User: The target is a YbgC/FadM family acyl-CoA thioesterase from Actinomycetota: MAPLRWTFRVRYHECDPQGIVFNAHYVTYFDMTVAEMMREAFPEGGYFGMIETHGVDFVVAELNVRFLASARYDDELELAAEITAVGTTSMQIKVTASRAGELLAEGALRYVWVDAKTWKKTPIPETVLAALEPFRGA

The starting nanobody, numbered sequentially, is: EVQLVESGGGLVQPGGSLRLSCVGSGRTDNVHSTGWYRQAPGQEPEFLARINTRGYILYADSVKGRFTISRDLAKSTVYLQMDYLKPEDTAVYYCNAGIRFVIELAWGQGTQVTVSS

Backbone model:
């Protein structure tokens, strides 16, 4: 229960000459955080195991990011992700990036679920929803 | 837009092999997955195999062990190696591309495979 939480330290190549993280890297940070959620939700093979067992895949359809404060080289960032909405074929995930309790950026990602064989939108399987339930917000 | 062209079809004897190619052009950076299907006259299209950009490969049970999907990312090409071909494998073979973001399929024109003695 509670949001998935994941931490990492900002690396040199993510920064401009003043040591400030380029905004585009937040998209990468958010994607990595959702990947960590899938690793925890599907412990037997993660993302690949989900496809093999449940016959579904998902893709990002929309991303919205709010930038609130800068991150710097060598900052330790805490990423937090929670599922904020579940539709029939879609799912919204909110991801935040913080440093020592200060919110730096927040993202809203909308995913669309598809049948892995046919590439058609598909209802999210109940077994997949059950695996993701610990990450739903209250 | 993405365009797909299949090639490599033809006439082959039972037990033979063919390798089909699906060459993509245009906005291939929008492709999330590439799949192979076949359709015999009077039948619904049958899924054969799909490979996604993260490397997961899915096969239909009917061809698992005989057909192999692979890709050459530098050439924007996906292959279907078909071994131990049987008369019932006779069909038009199509590739398609699953497009990111809009969840659409782009289809090739198809290539005929005929397995006959």
């Amino acid at each position: 229960m509670a949001p998935l939480r994941w931490t990492f330290r900002v690396r040199y190549h993510e920064c401009d000459p003043q040591g400030i993280v380029f905004n585009a890297h937040y998209v990468t940070y958010f994607d990595m955080t959702v990947a960590e959620m899938m690793r925890e939700a599907f412990p037997e093979g993660g993302y690949f195991g989900m496809i093999e067992t449940h016959g579904v895949d998902f893709v990002v359809a929309e991303l919205n990011v709010r930038f609130l404060a800068s991150a710097r080289y060598d900052d330790e960032l805490e990423l937090a992700a929670e599922i904020t909405a579940v539709g029939t074929t879609s799912m919204q995930i909110k991801v935040t990036a913080s440093r020592a309790g200060e919110l730096l950026a927040e993202g809203a990602l909308r995913y669309v679920w598809v049948d892995a064989k046919t590439w058609k939108k598909t209802p999210i399987p109940e077994t997949v929803l059950a695996a993701l339930e610990p990450f739903r917000g209250a | 837009e993405v365009q797909l062209v299949e090639s490599g079809g033809g006439l082959v004897q039972p037990g033979g092999s063919l390798r089909l190619s699906c060459v993509g052009s245009g906005r291939t950076d929008n492709v999330h997955s590439t799949g192979w299907y076949r359709q015999a006259p009077g039948q619904e299209p049958e899924f054969l195999a799909r490979i996604n950009t993260r490397g997961y490969i899915l096969y239909a049970d009917s061809v698992k062990g005989r057909f192999t999907i692979s890709r050459d990312l530098a050439k924007s090409t996906v292959y279907l190696q078909m071994d131990y071909l049987k008369p019932e494998d006779t069909a038009v073979y199509y590739c398609n591309a699953g497009i990111r973001f809009v969840i659409e399929l782009a289809w090739g024109q198809g290539t005929q495979v005929t397995v006959s003695s």

Expert: All structures and binding outcomes here are computed predictions, not measurements.

User: Round one is R50Y+Y56I+I99P. In the nanobody, CDR2's Arg50 hydrogen-bonds to the target's Lys117 backbone, Tyr56 rests against target Phe48, Ile51 and Glu52, and CDR3's Ile99 grazes target Trp119. What happens?

Expert: The variant is predicted to bind more weakly, so the starting design remains the reference. No reliable pose emerges. Proline may distort CDR3, but the three effects cannot be separated.

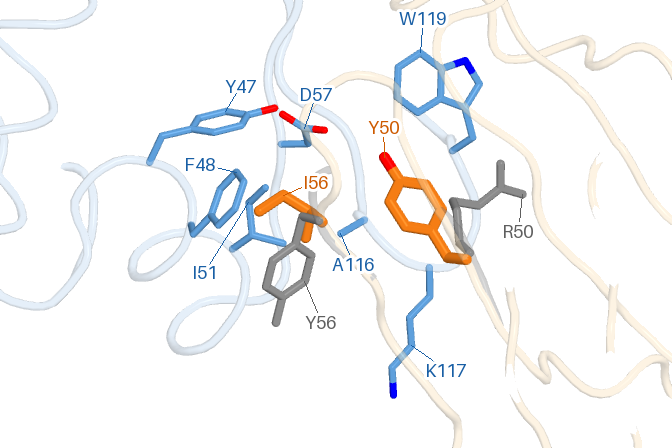
Y56I and R50Y are overlaid on the earlier pose near target Phe48, Ile51 and Lys117, with old side chains gray, new ones orange and target residues blue. Dashes in these pictures mark polar contacts in a single prediction; the discussion ignores those that don't recur across predictions.

User: What about S33L+Y56W? CDR1's Ser33 skims target Trp119, and Tyr56 meets target Phe48, Ile51 and Glu52.

Expert: This pair underperforms in silico, with no dependable placement. Both side chains grow, so crowding is plausible.

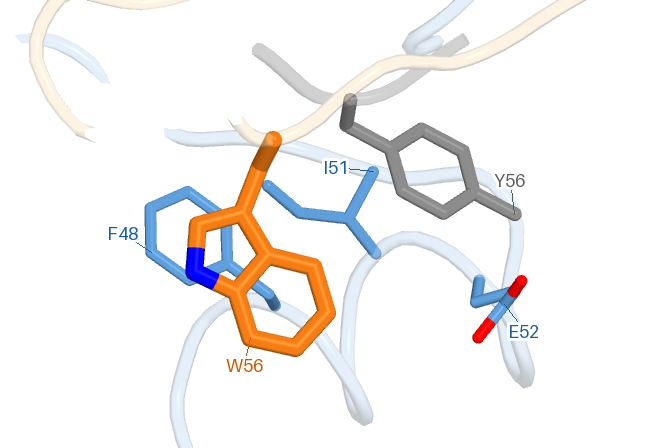
Y56W appears with target Phe48, Ile51 and Glu52.

User: Next is R54Y+Y56A+E104G. CDR2's Arg54 leans on target Tyr47, Tyr56 has the same three partners, and CDR3's Glu104 brushes target Trp119.

Expert: It comes out ahead in the prediction and becomes the reference. Tyr54 reaches target Tyr47 and Phe48, Ala56 keeps only Phe48, and Gly104 still brushes Trp119. The nanobody's Ser33 and Arg50 now rest against Trp119, and Arg50 adds a hydrogen bond to the target's Ala116 backbone. An aromatic ring beside a small neighbour may seat CDR2 better, though no replacement is isolated.

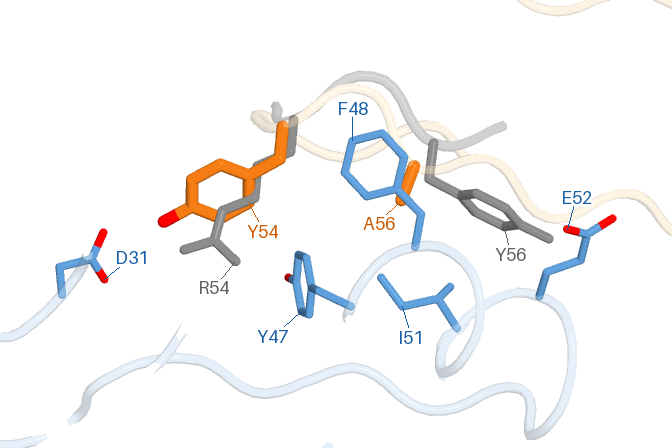
R54Y and Y56A are shown near target Tyr47, Phe48 and Ile51.

User: And I99L? Ile99 now makes a backbone hydrogen bond to target Trp119.

Expert: Leucine is predicted to strengthen binding and joins the reference. The same bond persists, so the contacts do not explain the gain.

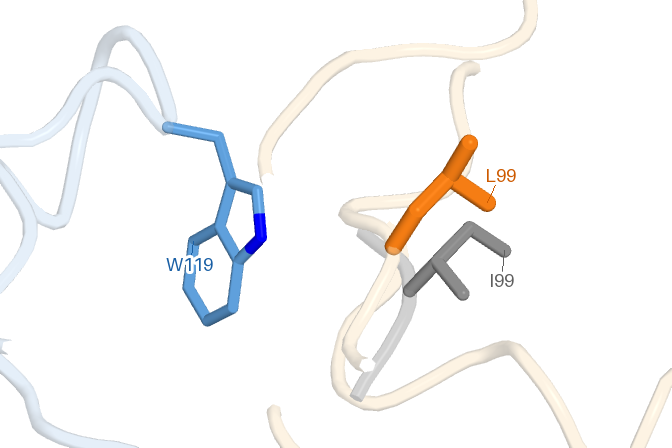
I99L is drawn beside target Trp119.

User: How does S33M+L58Y fare? Ser33 lies against target Trp119, and CDR2's Leu58 against target Glu52, Ala116 and Lys117.

Expert: It falls far behind in the prediction and has no trustworthy pose. Either larger side chain could overfill an already occupied space.

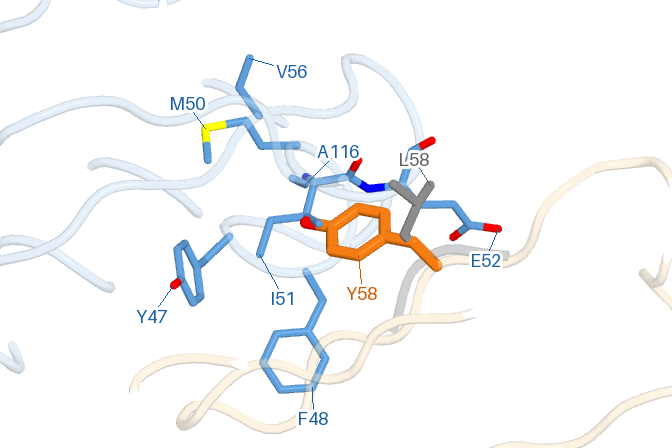
L58Y is superimposed on the earlier pose near target Ile51, Glu52 and Ala116.

User: Consider Y54W+G55Y in CDR2. Tyr54 contacts target Tyr47 and Phe48, while Gly55 hardly reaches Phe48.

Expert: The pair is predicted to bind much more weakly. Trp54 keeps both aromatic partners, while Tyr55 finds no consistent contact. Losing glycine may strain the loop, although tryptophan's bulk could also matter.

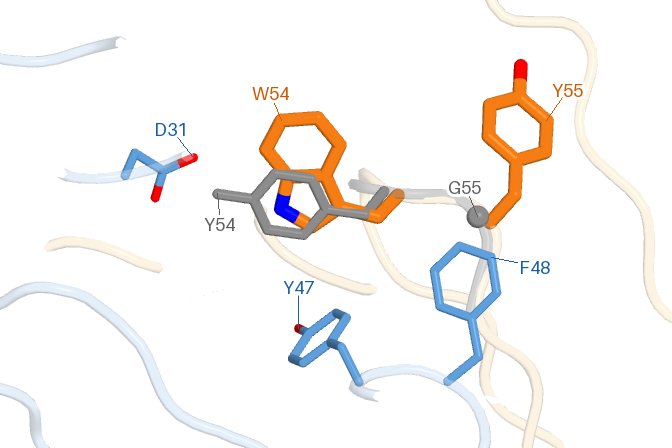
Y54W and G55Y appear with target Asp31, Tyr47 and Phe48.

User: What of R50A+Y54M? Arg50 bonds to the target backbone at Ala116 and Lys117 and touches Trp119, while Tyr54 meets target Tyr47 and Phe48.

Expert: These replacements are predicted to weaken binding sharply, leaving the pose uncertain. Alanine cannot make arginine's side-chain hydrogen bonds and methionine lacks a ring, so two supports may go at once.

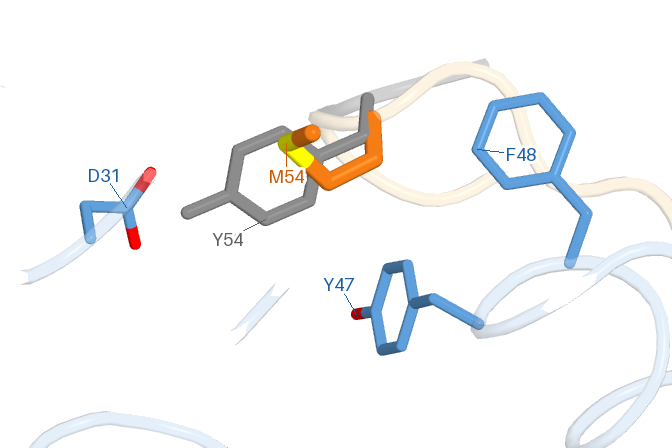
Y54M is overlaid on the earlier pose near target Tyr47 and Phe48.

User: Now take G98E. Gly98, in CDR3, only grazes target Trp119.

Expert: It underperforms heavily in silico, without a credible pose. This single replacement suggests that the position has little room or needs glycine's backbone flexibility.

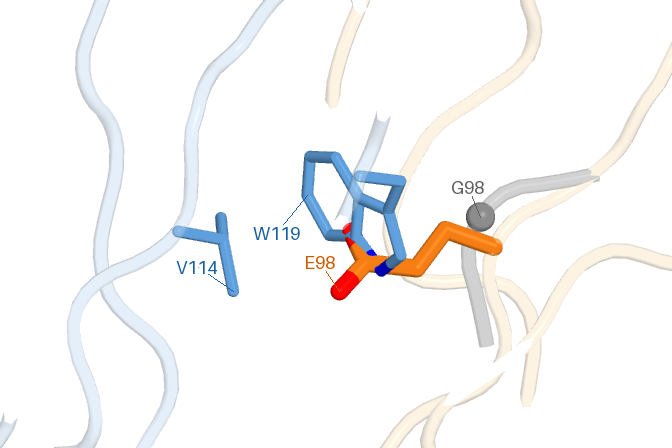
G98E is placed on the earlier pose beside target Val114 and Trp119.

User: What does L58D+G98I+I103Y do? Leu58 touches target Glu52, Ala116 and Lys117, Gly98 skims target Trp119, and CDR3's Ile103 nestles against target Val114, Trp119, Lys120 and Lys121.

Expert: Much weaker binding is predicted, with no reliable placement. Losing Gly98 might suffice, but Asp58 could also repel target Glu52, and Tyr103 may be too bulky.

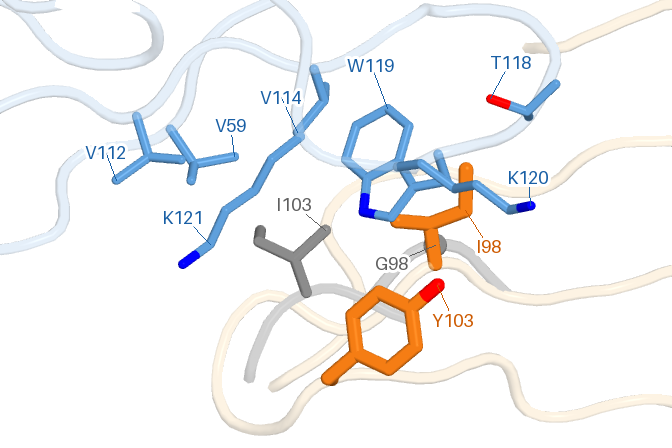
I103Y and G98I are overlaid on the earlier pose near target Val114, Trp119 and Lys121.

User: And G98R, at the glycine that brushes target Trp119?

Expert: Arginine comes out far behind in the prediction, its pose unresolved. Since both charges fare poorly, size or backbone geometry is the likelier cause.

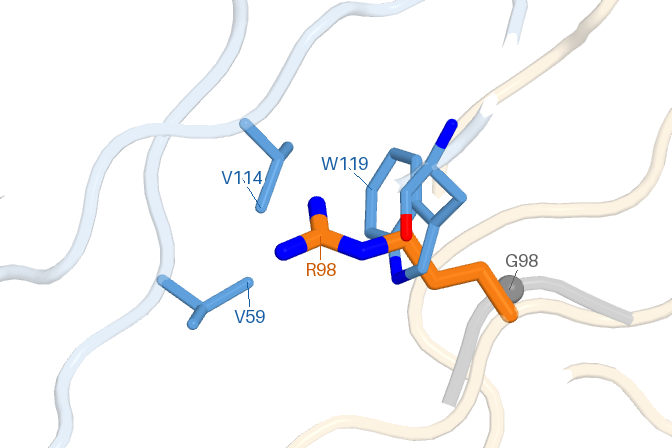
G98R is superimposed on the earlier pose near target Val59, Val114 and Trp119.

User: Next comes L58Y+G98K+L105V. Leu58 meets target Glu52, Ala116 and Lys117, Gly98 grazes target Trp119, and CDR3's Leu105 rests on that tryptophan.

Expert: The combination is predicted to bind far more weakly, and no convincing pose forms. That fits the earlier Gly98 results and reveals little about Val105.

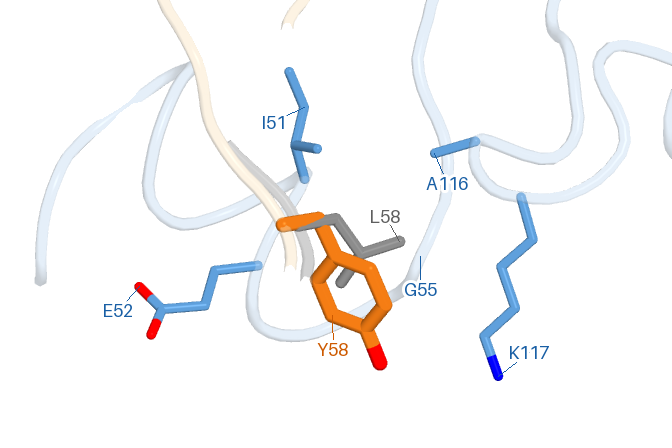
L58Y is laid onto the earlier pose near target Glu52, Ala116 and Lys117.

User: What about L105Q alone, changing the leucine against target Trp119?

Expert: Predicted binding is essentially unchanged, and the reference stays. Gln105 keeps the Trp119 contact and hydrogen-bonds to the target's Thr118 backbone, but the nanobody's Arg50 loses its bond to target Lys117. Gain and loss may cancel.

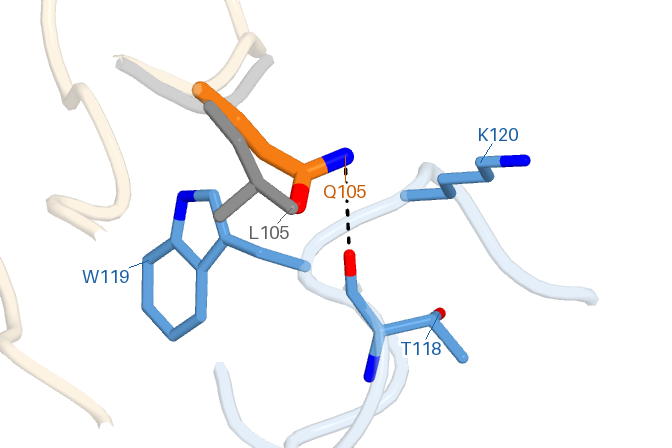
L105Q appears with target Thr118, Trp119 and Lys120.

User: How about G98D+R100L+L105R? Gly98 skims target Trp119, CDR3's Arg100 just reaches target Val59, and Leu105 lies against Trp119.

Expert: It underperforms badly in silico. Asp98 touches Trp119, and Arg105 contacts target Thr118 and Trp119 while bonding to the Lys117 and Thr118 backbone. Leu100 has no stable partner. Meanwhile, the nanobody's Ser33 loses Trp119, Arg50 its Lys117 bond, and Ile103 its contact with target Val114. The new contacts seem to come at the expense of the established fit.

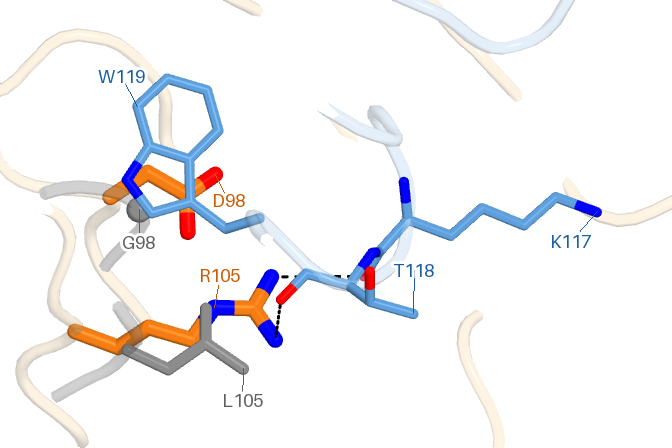
L105R and G98D are shown with target Lys117, Thr118 and Trp119.

User: Then L58Y+L105A? Leu58 contacts target Glu52, Ala116 and Lys117, and Leu105 contacts target Trp119.

Expert: This lands far behind in the prediction, with no dependable pose. Tyr58 recurs in variants that fare poorly, suggesting crowding, but alanine may also give up useful packing.

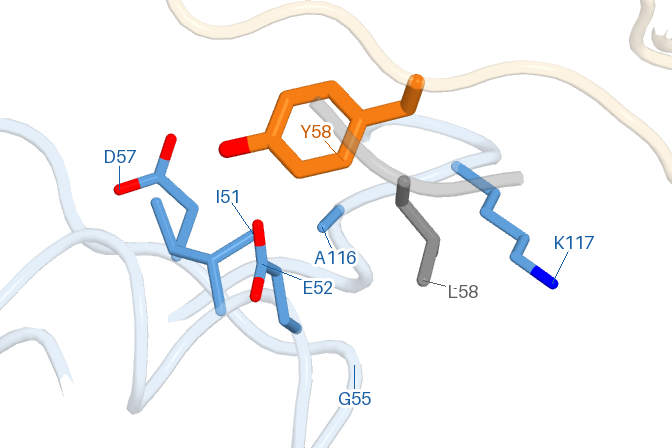
L58Y is drawn near target Glu52, Ala116 and Lys117.

User: What happens with S33H+Y54F? Ser33 touches target Trp119, and Tyr54 touches target Tyr47 and Phe48.

Expert: The pair is predicted to weaken binding greatly, and its placement is unclear. Phenylalanine keeps the ring, so enlarging Ser33 is again suspect, though the lost tyrosine hydroxyl could contribute.

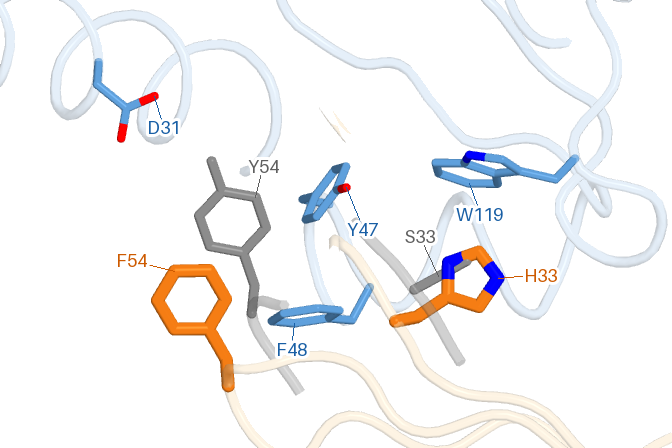
Y54F and S33H are overlaid on the earlier pose near target Tyr47, Phe48 and Trp119.

User: And R50Y+I103L? Arg50 bonds to the target's Ala116 and Lys117 backbone and touches Trp119, while Ile103 meets target Val114, Trp119, Lys120 and Lys121.

Expert: This outperforms the reference in silico and takes its place. Tyr50 fits against target Ile51, Ala116 and Trp119 and hydrogen-bonds to target Asp57. Leu103 keeps its predecessor's partners except Lys120. The nanobody's Ser33 loses Trp119, and Leu58 loses Ala116. Tyrosine plausibly suits a hydrophobic patch with an acidic edge, though Leu103 may share the credit. R50Y also appeared in round one, so that setback probably reflects its companions or the earlier background.

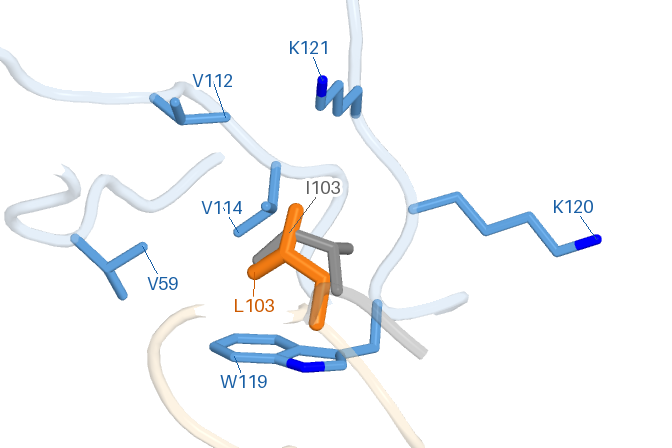
I103L is shown near target Val114, Trp119 and Lys121.

User: Which design is best overall, and what does this target want?

Expert: The design carrying R50Y+R54Y+Y56A+I99L+I103L+E104G has a confidently modelled interface and is predicted to bind far more tightly than the start: EVQLVESGGGLVQPGGSLRLSCVGSGRTDNVHSTGWYRQAPGQEPEFLAYINTYGAILYADSVKGRFTISRDLAKSTVYLQMDYLKPEDTAVYYCNAGLRFVLGLAWGQGTQVTVSS

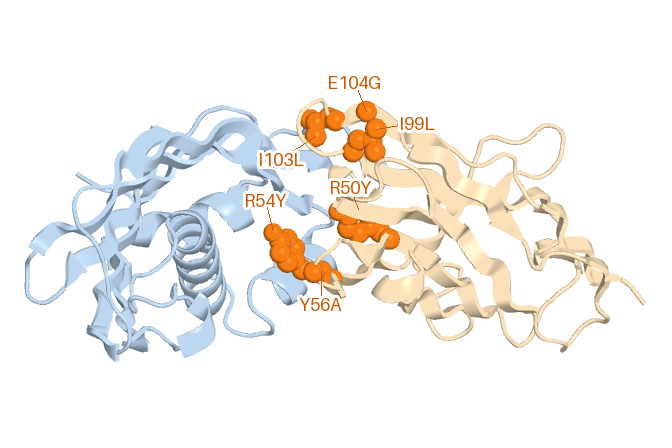
The whole final complex shows the target in pale blue, the nanobody in pale orange and the changed side chains as orange spheres.

The predictions favor surrounding target Trp119 with the nanobody's His32, Tyr50, Leu103 and Leu105, backed by backbone hydrogen bonds from Leu99 and Gly104. Position 103 suits an aliphatic side chain beside target Val114, while 105 tolerates glutamine.

They also favor hydrogen-bonding side chains around target Asp57, supplied by His32, Tyr50 and Asn52, the last also bonding to target Tyr47. Against target Tyr47, Phe48 and Ile51, the preferred arrangement is tyrosine at 54 and a small residue at 56. The nanobody's Leu58 and framework residues Tyr37 and Phe47 hold target Lys117.

The clearest thing to avoid is replacing the nanobody's Gly98. Larger residues at 33, 55 and 58, or aspartate at 58, also look unfavorable in the predictions, although that evidence comes only from combined replacements.